# Designing a minibinder for a hydrogenase maturation protease

The target is a hydrogenase maturation protease from Rhodobacterales.

Target sequence: MTLLIGYGNPGRGDDGIGPAFAHWAEAQALPGLTVISDFQLKVEHAIQISEASQVIFVDACIGADRPVTLEPLAPSPSARIDSHSLHPSTVLGLTQLLFDATPPAFILAIAGTSFEMLHDGLSDTAQRNIDIAQTHFLRWFHDAQVTERPTPVEKGSFPAPG

Starting binder sequence: SDELIEELEEVVEAFEEAAEELIERLERRGRSREEIRAIRILQRPVRRKFRELMRELRRDPGDPETRELARIFINFVKVKVEDYRSR

The two are predicted to dock like this:
């Protein structure tokens, strides 16, 4: 099964992108998708990751050149552990360390404008970029799944994941 | 005389103690079963990796790859001990 982890703090403006995307993804009720939403990445996420066929992290970024990117992510040495929060590649490294598991992993980065302490709420830019990311995610998810209804050839097909 | 093995044993013992003490505090505070389960769920993977590292270190004490993995594991467990003790 595919695991989606959306993380970030909804009380810090566009740092709420990850949880907002996770909420949307959960509402789609897609077969084969498990959704986790959290304020930050934690070591305990390595447990769910170790049991997944693949994992996608949904992350907010500031100052990105592109509104949305979806890229493969490699595990990184876990020698650098930040006591405040973990990077996705560090959580993957811990998954490999603790469980000898290296599922295919991806990061869906969605550009926002600011992480300043505000009321709950996303900027207009973040919301538009979330909408773009939804299209990228659905294409990626359908390409990655063992689907019961393959994409019809006559109407075109989505590219295979690269 | 192998300080790495001693440190590995000490840090895992500290982890088990810190986890159980935190669980007791959370129970006294009336915290949810979900929150307590999140602490318990790491105990088995940590014990399993500890046993694997100890087995490999006994078989080939000088293997640099196993020694490096053990140091990374020790550092991770120390961070969790500090986390549990602070909560």
């Amino acid at each position: 099964m595919t695991l989606l982890i959306g993380y970030g703090n909804p009380g810090r403006g566009d740092d709420g992108i990850g949880p907002a995307f996770a909420h949307w993804a959960e509402a789609q009720a897609l077969p084969g998708l498990t959704v986790i939403s959290d304020f930050q990445l934690k070591v305990e996420h390595a447990i769910q990751i170790s049991e997944a066929s693949q994992v996608i992290f949904v992350d907010a970024c500031i100052g990105a050149d592109r509104p949305v990117t979806l890229e493969p992510l490699a595990p990184s040495p876990s020698a650098r552990i930040d006591s405040h929060s973990l990077h996705p590649s560090t959580v993957l490294g811990l998954t490999q360390l603790l469980f000898d598991a290296t599922p295919p992993a991806f990061i869906l980065a969605i550009a926002g404008t600011s992480f300043e302490m505000l009321h709950d709420g996303l900027s207009d830019t973040a919301q538009r970029n979330i909408d773009i990311a939804q299209t990228h995610f659905l294409r990626w998810f359908h390409d990655a799944q063992v689907t019961e209804r393959p994409t019809p050839v006559e109407k075109g097909s989505f590219p295979a994941p690269g | 005389s192998d300080e790495l093995i001693e440190e590995l044993e000490e840090v895992v013992e500290a982890f088990e103690e810190a986890a159980e003490e935190l669980i007791e505090r959370l129970e006294r505070r009336g915290r949810s079963r979900e929150e307590i389960r999140a602490i318990r769920i790491l105990q088995r993977p940590v014990r399993r990796k500890f046993r694997e590292l100890m087995r490999e270190l006994r078989r080939d004490p000088g293997d640099p790859e196993t020694r490096e993995l053990a140091r990374i594991f020790i550092n991770f467990v120390k961070v969790k001990v500090e986390d549990y003790r602070s909560r």

However plausible they seem, the structures and binding effects described here are computed predictions, not measurements.

## Helices 2 and 3 against the target's hydrophobic patch

The first variant makes the binder swaps L42F, L69F and N75Y. L42, on helix 2, rests against the target's V43 and E44. On helix 3, L69 grazes the target's L97, and N75 its A79 and I81. Is this variant predicted to bind more strongly or more weakly than the starting design, our running best?

Far more weakly, and no reliable pose emerges. Three new aromatic rings may be too much bulk, though none can be blamed individually.

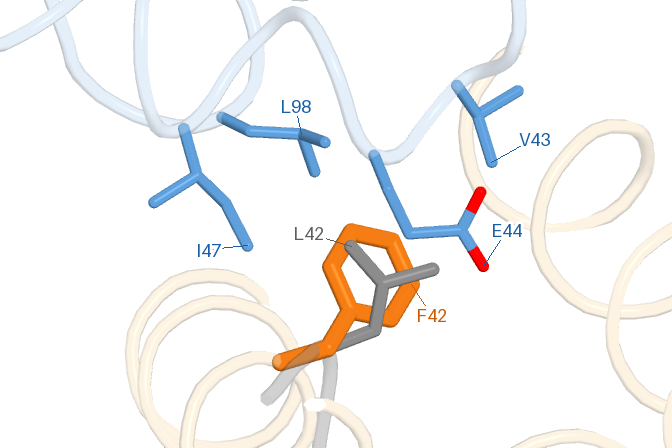
L42F beside target V43, E44, I47 and L98, with the old side chain gray, the new one orange and the target's residues blue. In every panel, a dashed line is a polar contact in that particular model; the text goes by what most predictions agree on, which may be fewer bonds.

Next come A38S and F73E. The binder's A38, on helix 2, brushes the target's E44, while F73, on helix 3, lies against its L97 and L98. May I ask whether these swaps loosen the predicted hold?

Yes, the hold is reduced. S38 still brushes E44, but E73 only skims the leucines, although the binder's K49 gains contact with L97. The likely cost is replacing a hydrophobic ring with a charge beside nonpolar side chains.

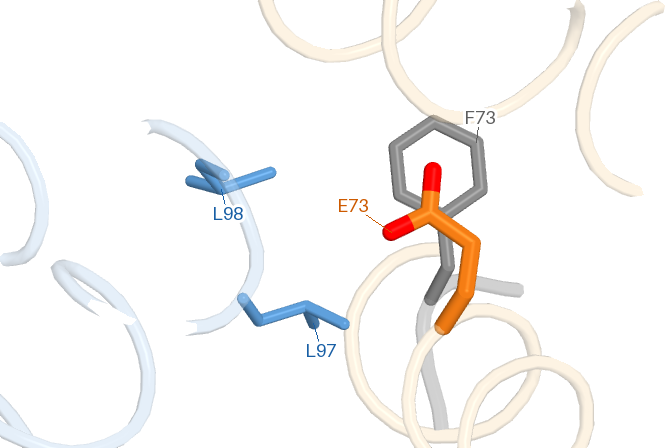
F73E with target L97 and L98.

Now take L42Y and K49R. L42 meets the target's V43 and E44. K49, also on helix 2, hydrogen-bonds to the backbone of target L97, leans on L98 and forms a salt bridge with D100. Does the pair hurt or help predicted binding?

It hurts badly, leaving the binder's placement uncertain. Arginine keeps the charge but changes its geometry, and position 42 again receives a ring, so either could be responsible.

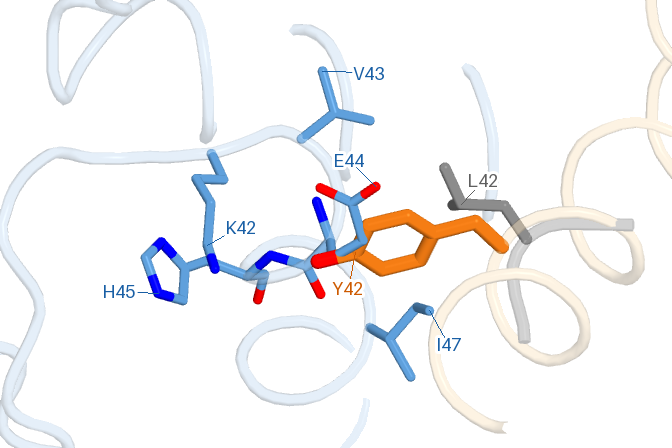
L42Y, laid onto the earlier design's pose, near target V43, E44 and I47.

K49H and V79I alter the lysine paired with target D100 and a helix 3 valine that just reaches target I81. Should we expect a stronger binder than the running best, or a weaker one?

A much weaker one, with no dependable pose. Histidine is shorter than lysine and mostly uncharged, so it probably cannot keep the salt bridge, though V79I may also contribute.

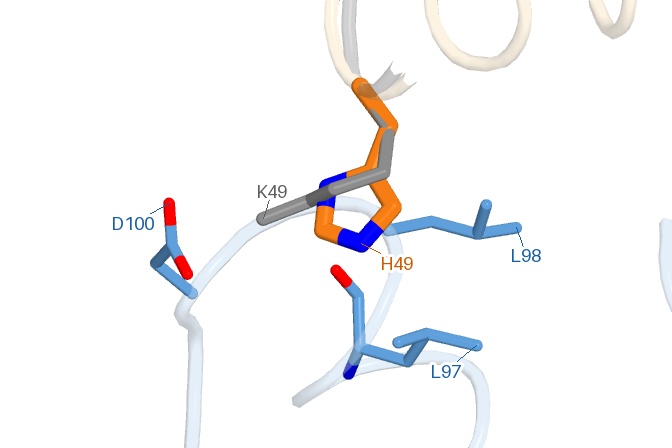
K49H, laid onto the earlier design's pose, with target L97, L98 and D100.

Consider R48F, F73Y and F76Y. R48, on helix 2, lightly touches the target's L98 and F99. F73 covers its L97 and L98, and F76, on helix 3, nestles among its V43, I81, L94 and L98. Do these swaps reduce the modelled grip?

Yes, severely, and the complex becomes uncertain. Tyrosine's hydroxyl is costly to bury without a hydrogen-bond partner, which may matter in this oily patch, but the loss of arginine could count too.

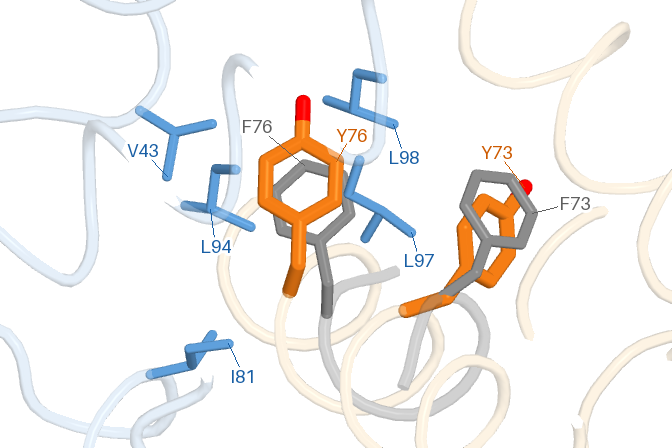
F76Y and F73Y with target V43, I81, L94, L97 and L98.

With I41A and Y84F, the binder changes a helix 2 isoleucine lying against target I47 and a helix 3 tyrosine with no lasting target contact. Would you say predicted binding is hurt or helped?

It is hurt greatly, and no convincing arrangement is found. Alanine may be too short to cover I47, although the tyrosine's hydroxyl could matter in ways the contacts do not reveal.

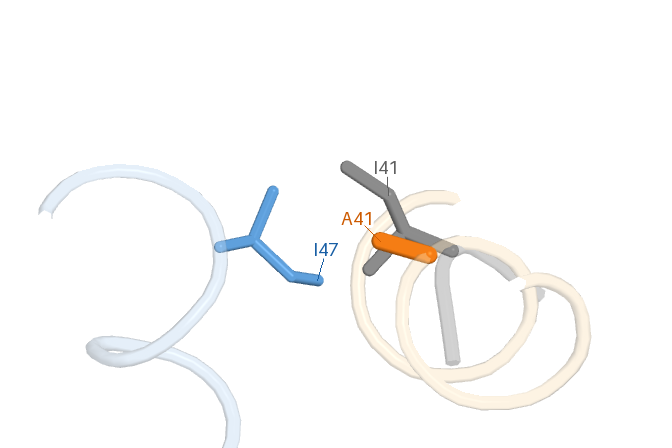
I41A, laid onto the earlier design's pose, with target I47.

F73V and F76S replace both rings that face the target's L94, L97 and L98. Which better describes this variant's predicted binding, stronger than the running best or weaker?

Far weaker, without a trustworthy pose. Valine is smaller and serine both small and polar, so much of the buried hydrophobic surface is presumably lost.

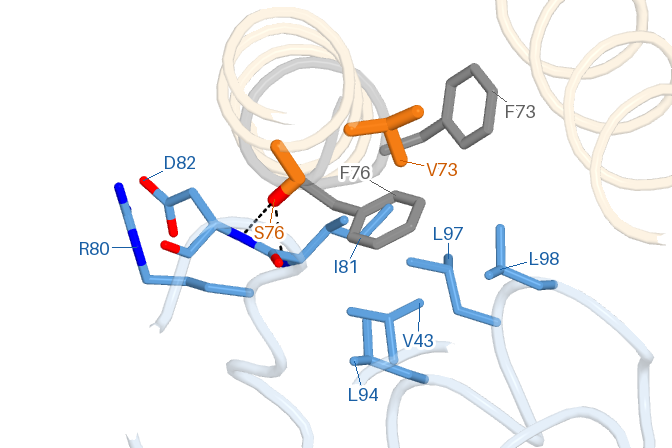
F76S and F73V with target V43, I81, L94, L97 and L98.

In K49I and V79F, the binder again changes the lysine that meets target L97, L98 and D100, and the valine at the edge of target I81. Might I ask if the computed hold suffers?

Yes, heavily, and the binder finds no clear position. Isoleucine's side chain can form neither a hydrogen bond nor a salt bridge, and a ring at 79 might add crowding.

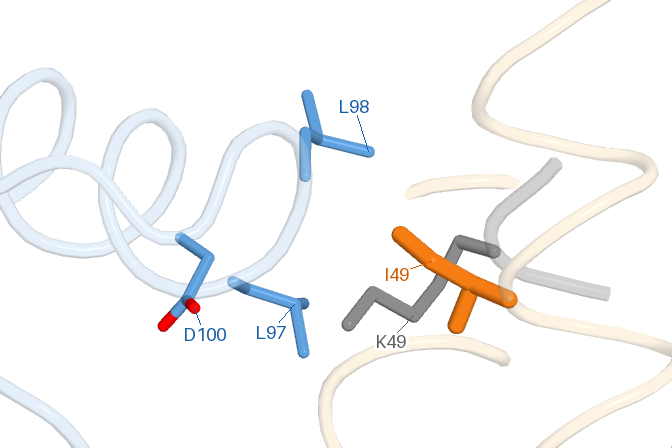
K49I with target L97, L98 and D100.

The swaps I41Y, K49H and F76V act on the binder's contacts with target I47, with D100 and with the patch around L94, respectively. Do they hurt or help in the prediction?

They hurt a great deal, and the pose is unresolved. Each position has already been changed in a much weaker variant, so these swaps cannot be disentangled.

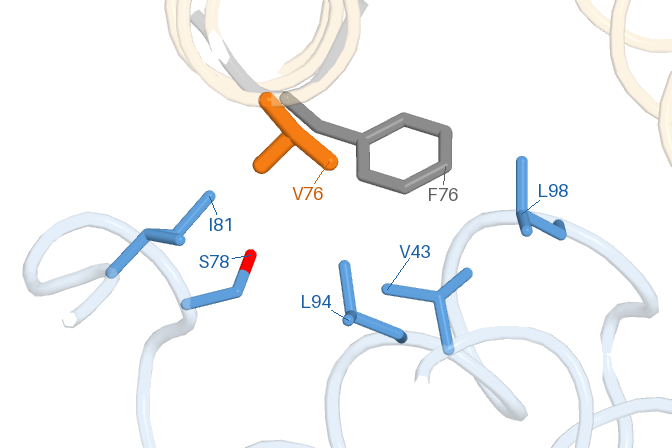
F76V, laid onto the earlier design's pose, with target V43, I81, L94 and L98.

## Around the target's P77, L97 and D100

K49E reverses the charge facing target D100, while I72L reshapes a helix 3 residue that grazes target S78 and L97. Is a stronger or a weaker binder expected?

A far weaker one, with no credible pose. Repulsion between the new glutamate and D100 seems likelier to matter than the conservative swap at 72.

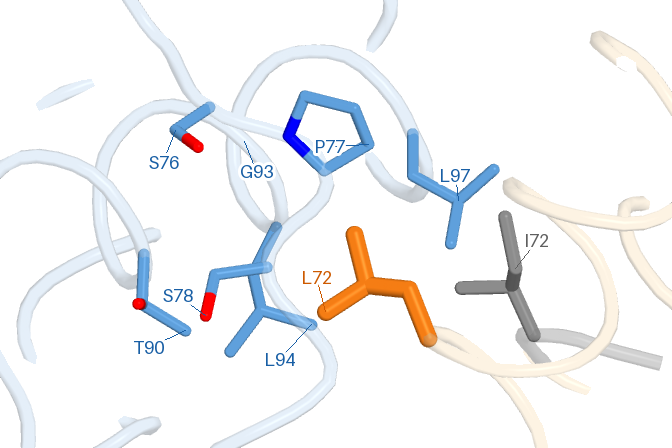
I72L with target P77, S78, L94 and L97.

What about I72F and N75H? The binder's I72 makes only glancing contact with target S78 and L97, as N75 does with target A79 and I81. Do these swaps weaken the predicted hold?

No, it becomes firmer, and this variant is the new running best. F72 settles against the target's P77, I81, G93, L94 and L97, while H75 rests on I81. The phenyl ring probably fills nonpolar space that isoleucine left open, though the two swaps share the credit.

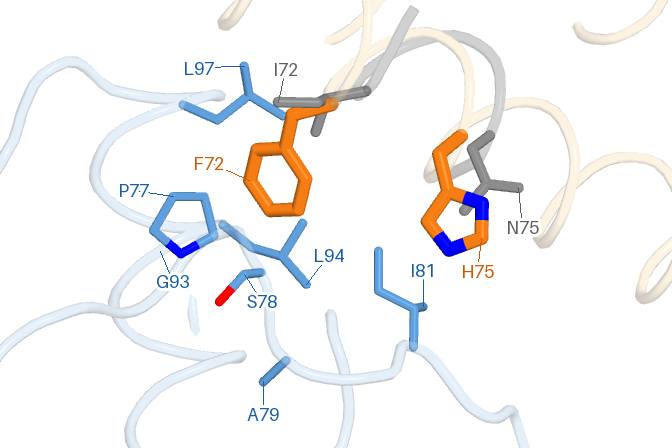
I72F and N75H with target P77, I81, G93, L94 and L97.

On that background come P45I and R48A, both on helix 2. P45 sits against the target's F99, and R48 now hydrogen-bonds to the backbone of target L98 and forms a salt bridge with D100. Is modelled binding hurt or helped?

It is hurt badly. I45 reaches the target's I47, L98 and F99, but A48 makes no steady contact, and the binder's I41 parts from I47. The extra hydrophobic contact apparently cannot repay the lost polar bonds, and isoleucine's bulk may itself displace I41.

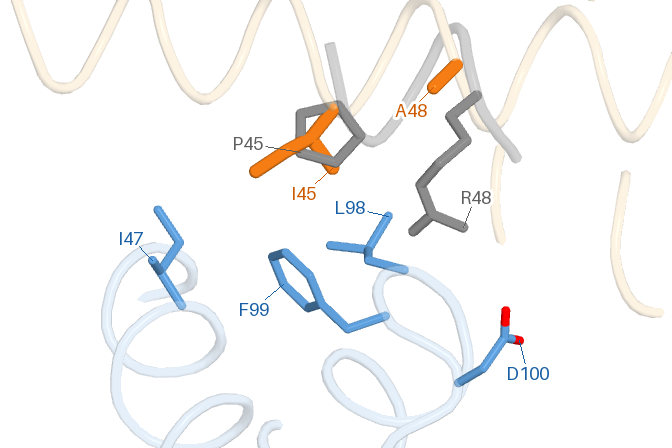
P45I and R48A with target I47, L98, F99 and D100.

Now combine P45W, K49E and F72Y. P45 touches target F99, K49 engages target L97 and D100, and F72 lies between target P77 and L97. Is this variant predicted to be stronger than the running best, or weaker?

Much weaker, with its placement in doubt. A very large ring, a reversed charge and a hydroxyl in nonpolar surroundings are all plausible causes.

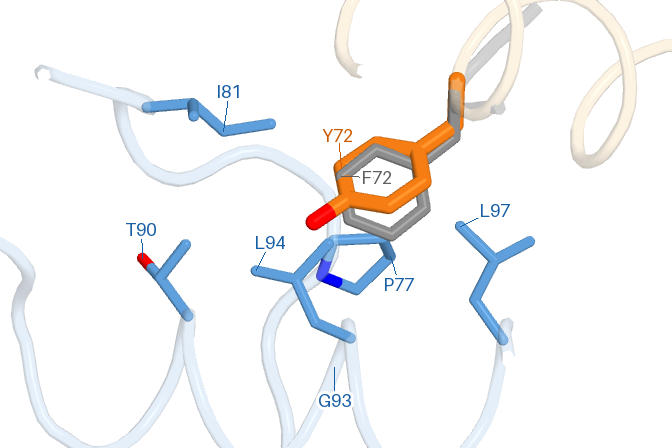
F72Y, laid onto the earlier design's pose, with target P77, I81, L94 and L97.

Suppose only K49E and F72Y are made, at the same sites beside target D100 and P77, leaving P45 alone. If you don't mind the question, is the expected hold below that of the running best?

Yes, far below, again without a reliable pose. Tryptophan is therefore not needed for the loss. Charge reversal remains a suspect, as every K49E variant fares poorly, but F72Y is not cleared.

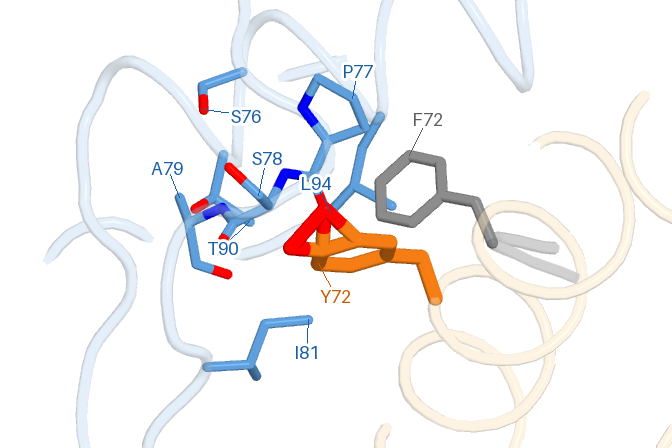
F72Y with target P77, S78, I81 and L94.

## The ends of helix 3 and the target's V43 and E44

E68R, L69R and D83E all fall on helix 3. L69 leans on the target's L97, while E68 and D83 have no steady partner on the target. Do the swaps hurt or help predicted binding?

They help, and all three join the running best. R68 lies against target P77 and hydrogen-bonds to its backbone, R69 keeps the contact with L97, and E83 stays unengaged. Arginine may suit this rim because its long stem can cover nonpolar groups while its tip reaches water or a backbone carbonyl, though no swap is tested alone.

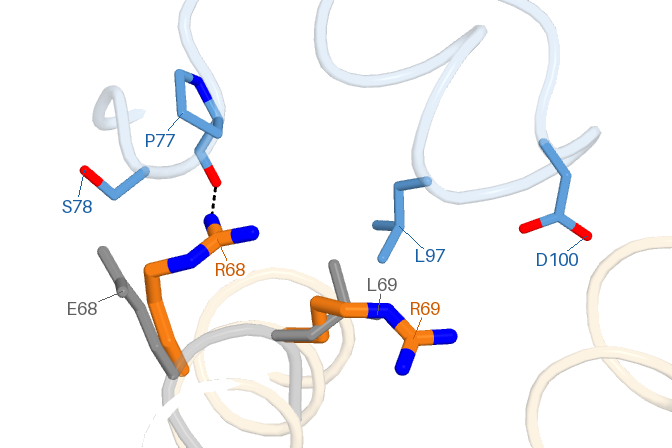
L69R and E68R with target P77, S78, L97 and D100.

P45A replaces the proline against target F99, and K80M replaces a helix 3 lysine that forms a salt bridge with target E44. Does the prediction point to a stronger binder than the running best, or a weaker one?

A stronger one, so both swaps are kept. A45 stays on F99, while M80 gives up the salt bridge and tucks against the target's V43, L94 and L98. The pose shifts: binder A38, I41 and L42 gain contact with target E44, F99 and I47, respectively. Binder K49 leaves target L98, F72 leaves G93, and E52 escapes the like charge of D100. Flexible methionine probably suits the hydrophobic patch, and alanine may let helix 2 form more regularly than proline does.

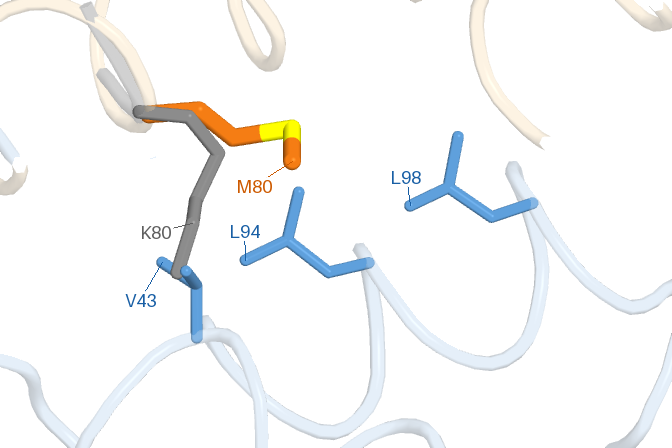
K80M with target V43, L94 and L98, the old binder laid onto the new pose.

## What the target wants

That variant is the overall best, carrying P45A, E68R, L69R, I72F, N75H, K80M and D83E. It is predicted to bind far better than the start, through a confidently modelled interface.

Final binder sequence: SDELIEELEEVVEAFEEAAEELIERLERRGRSREEIRAIRILQRAVRRKFRELMRELRRDPGDPETRRRARFFIHFVKVMVEEYRSR

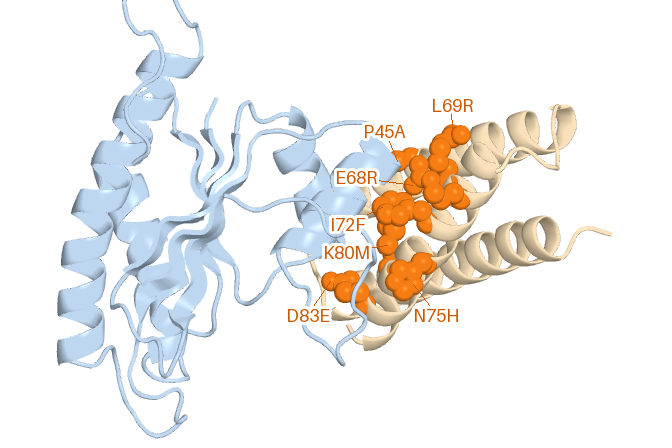
The final complex, with the target pale blue, the binder pale orange and side chains that differ from the start as orange spheres.

The predictions favor hydrophobic cover for the target's V43, L94, L97 and L98, supplied by phenylalanines at binder positions 72, 73 and 76 and methionine at 80. On helix 2, they favor aliphatic I41 and L42 against the target's I47 and F99, with a small alanine at 45.

At the edges, they favor R48 for bonding to the target's L98 backbone and K49 for pairing with its D100. In the final pose, binder Y84 hydrogen-bonds to target E44, and R87 forms a salt bridge with it. R68, R69 and H75 arrive in improved variants but are not among the final pose's main contacts, so their value is less certain.

The predictions discourage replacing K49, especially with an acid, removing R48, putting rings at 42, shrinking I41, and making the helix 3 phenylalanines smaller or more polar. Because every variant combines swaps, these preferences are inferences from the overall pattern.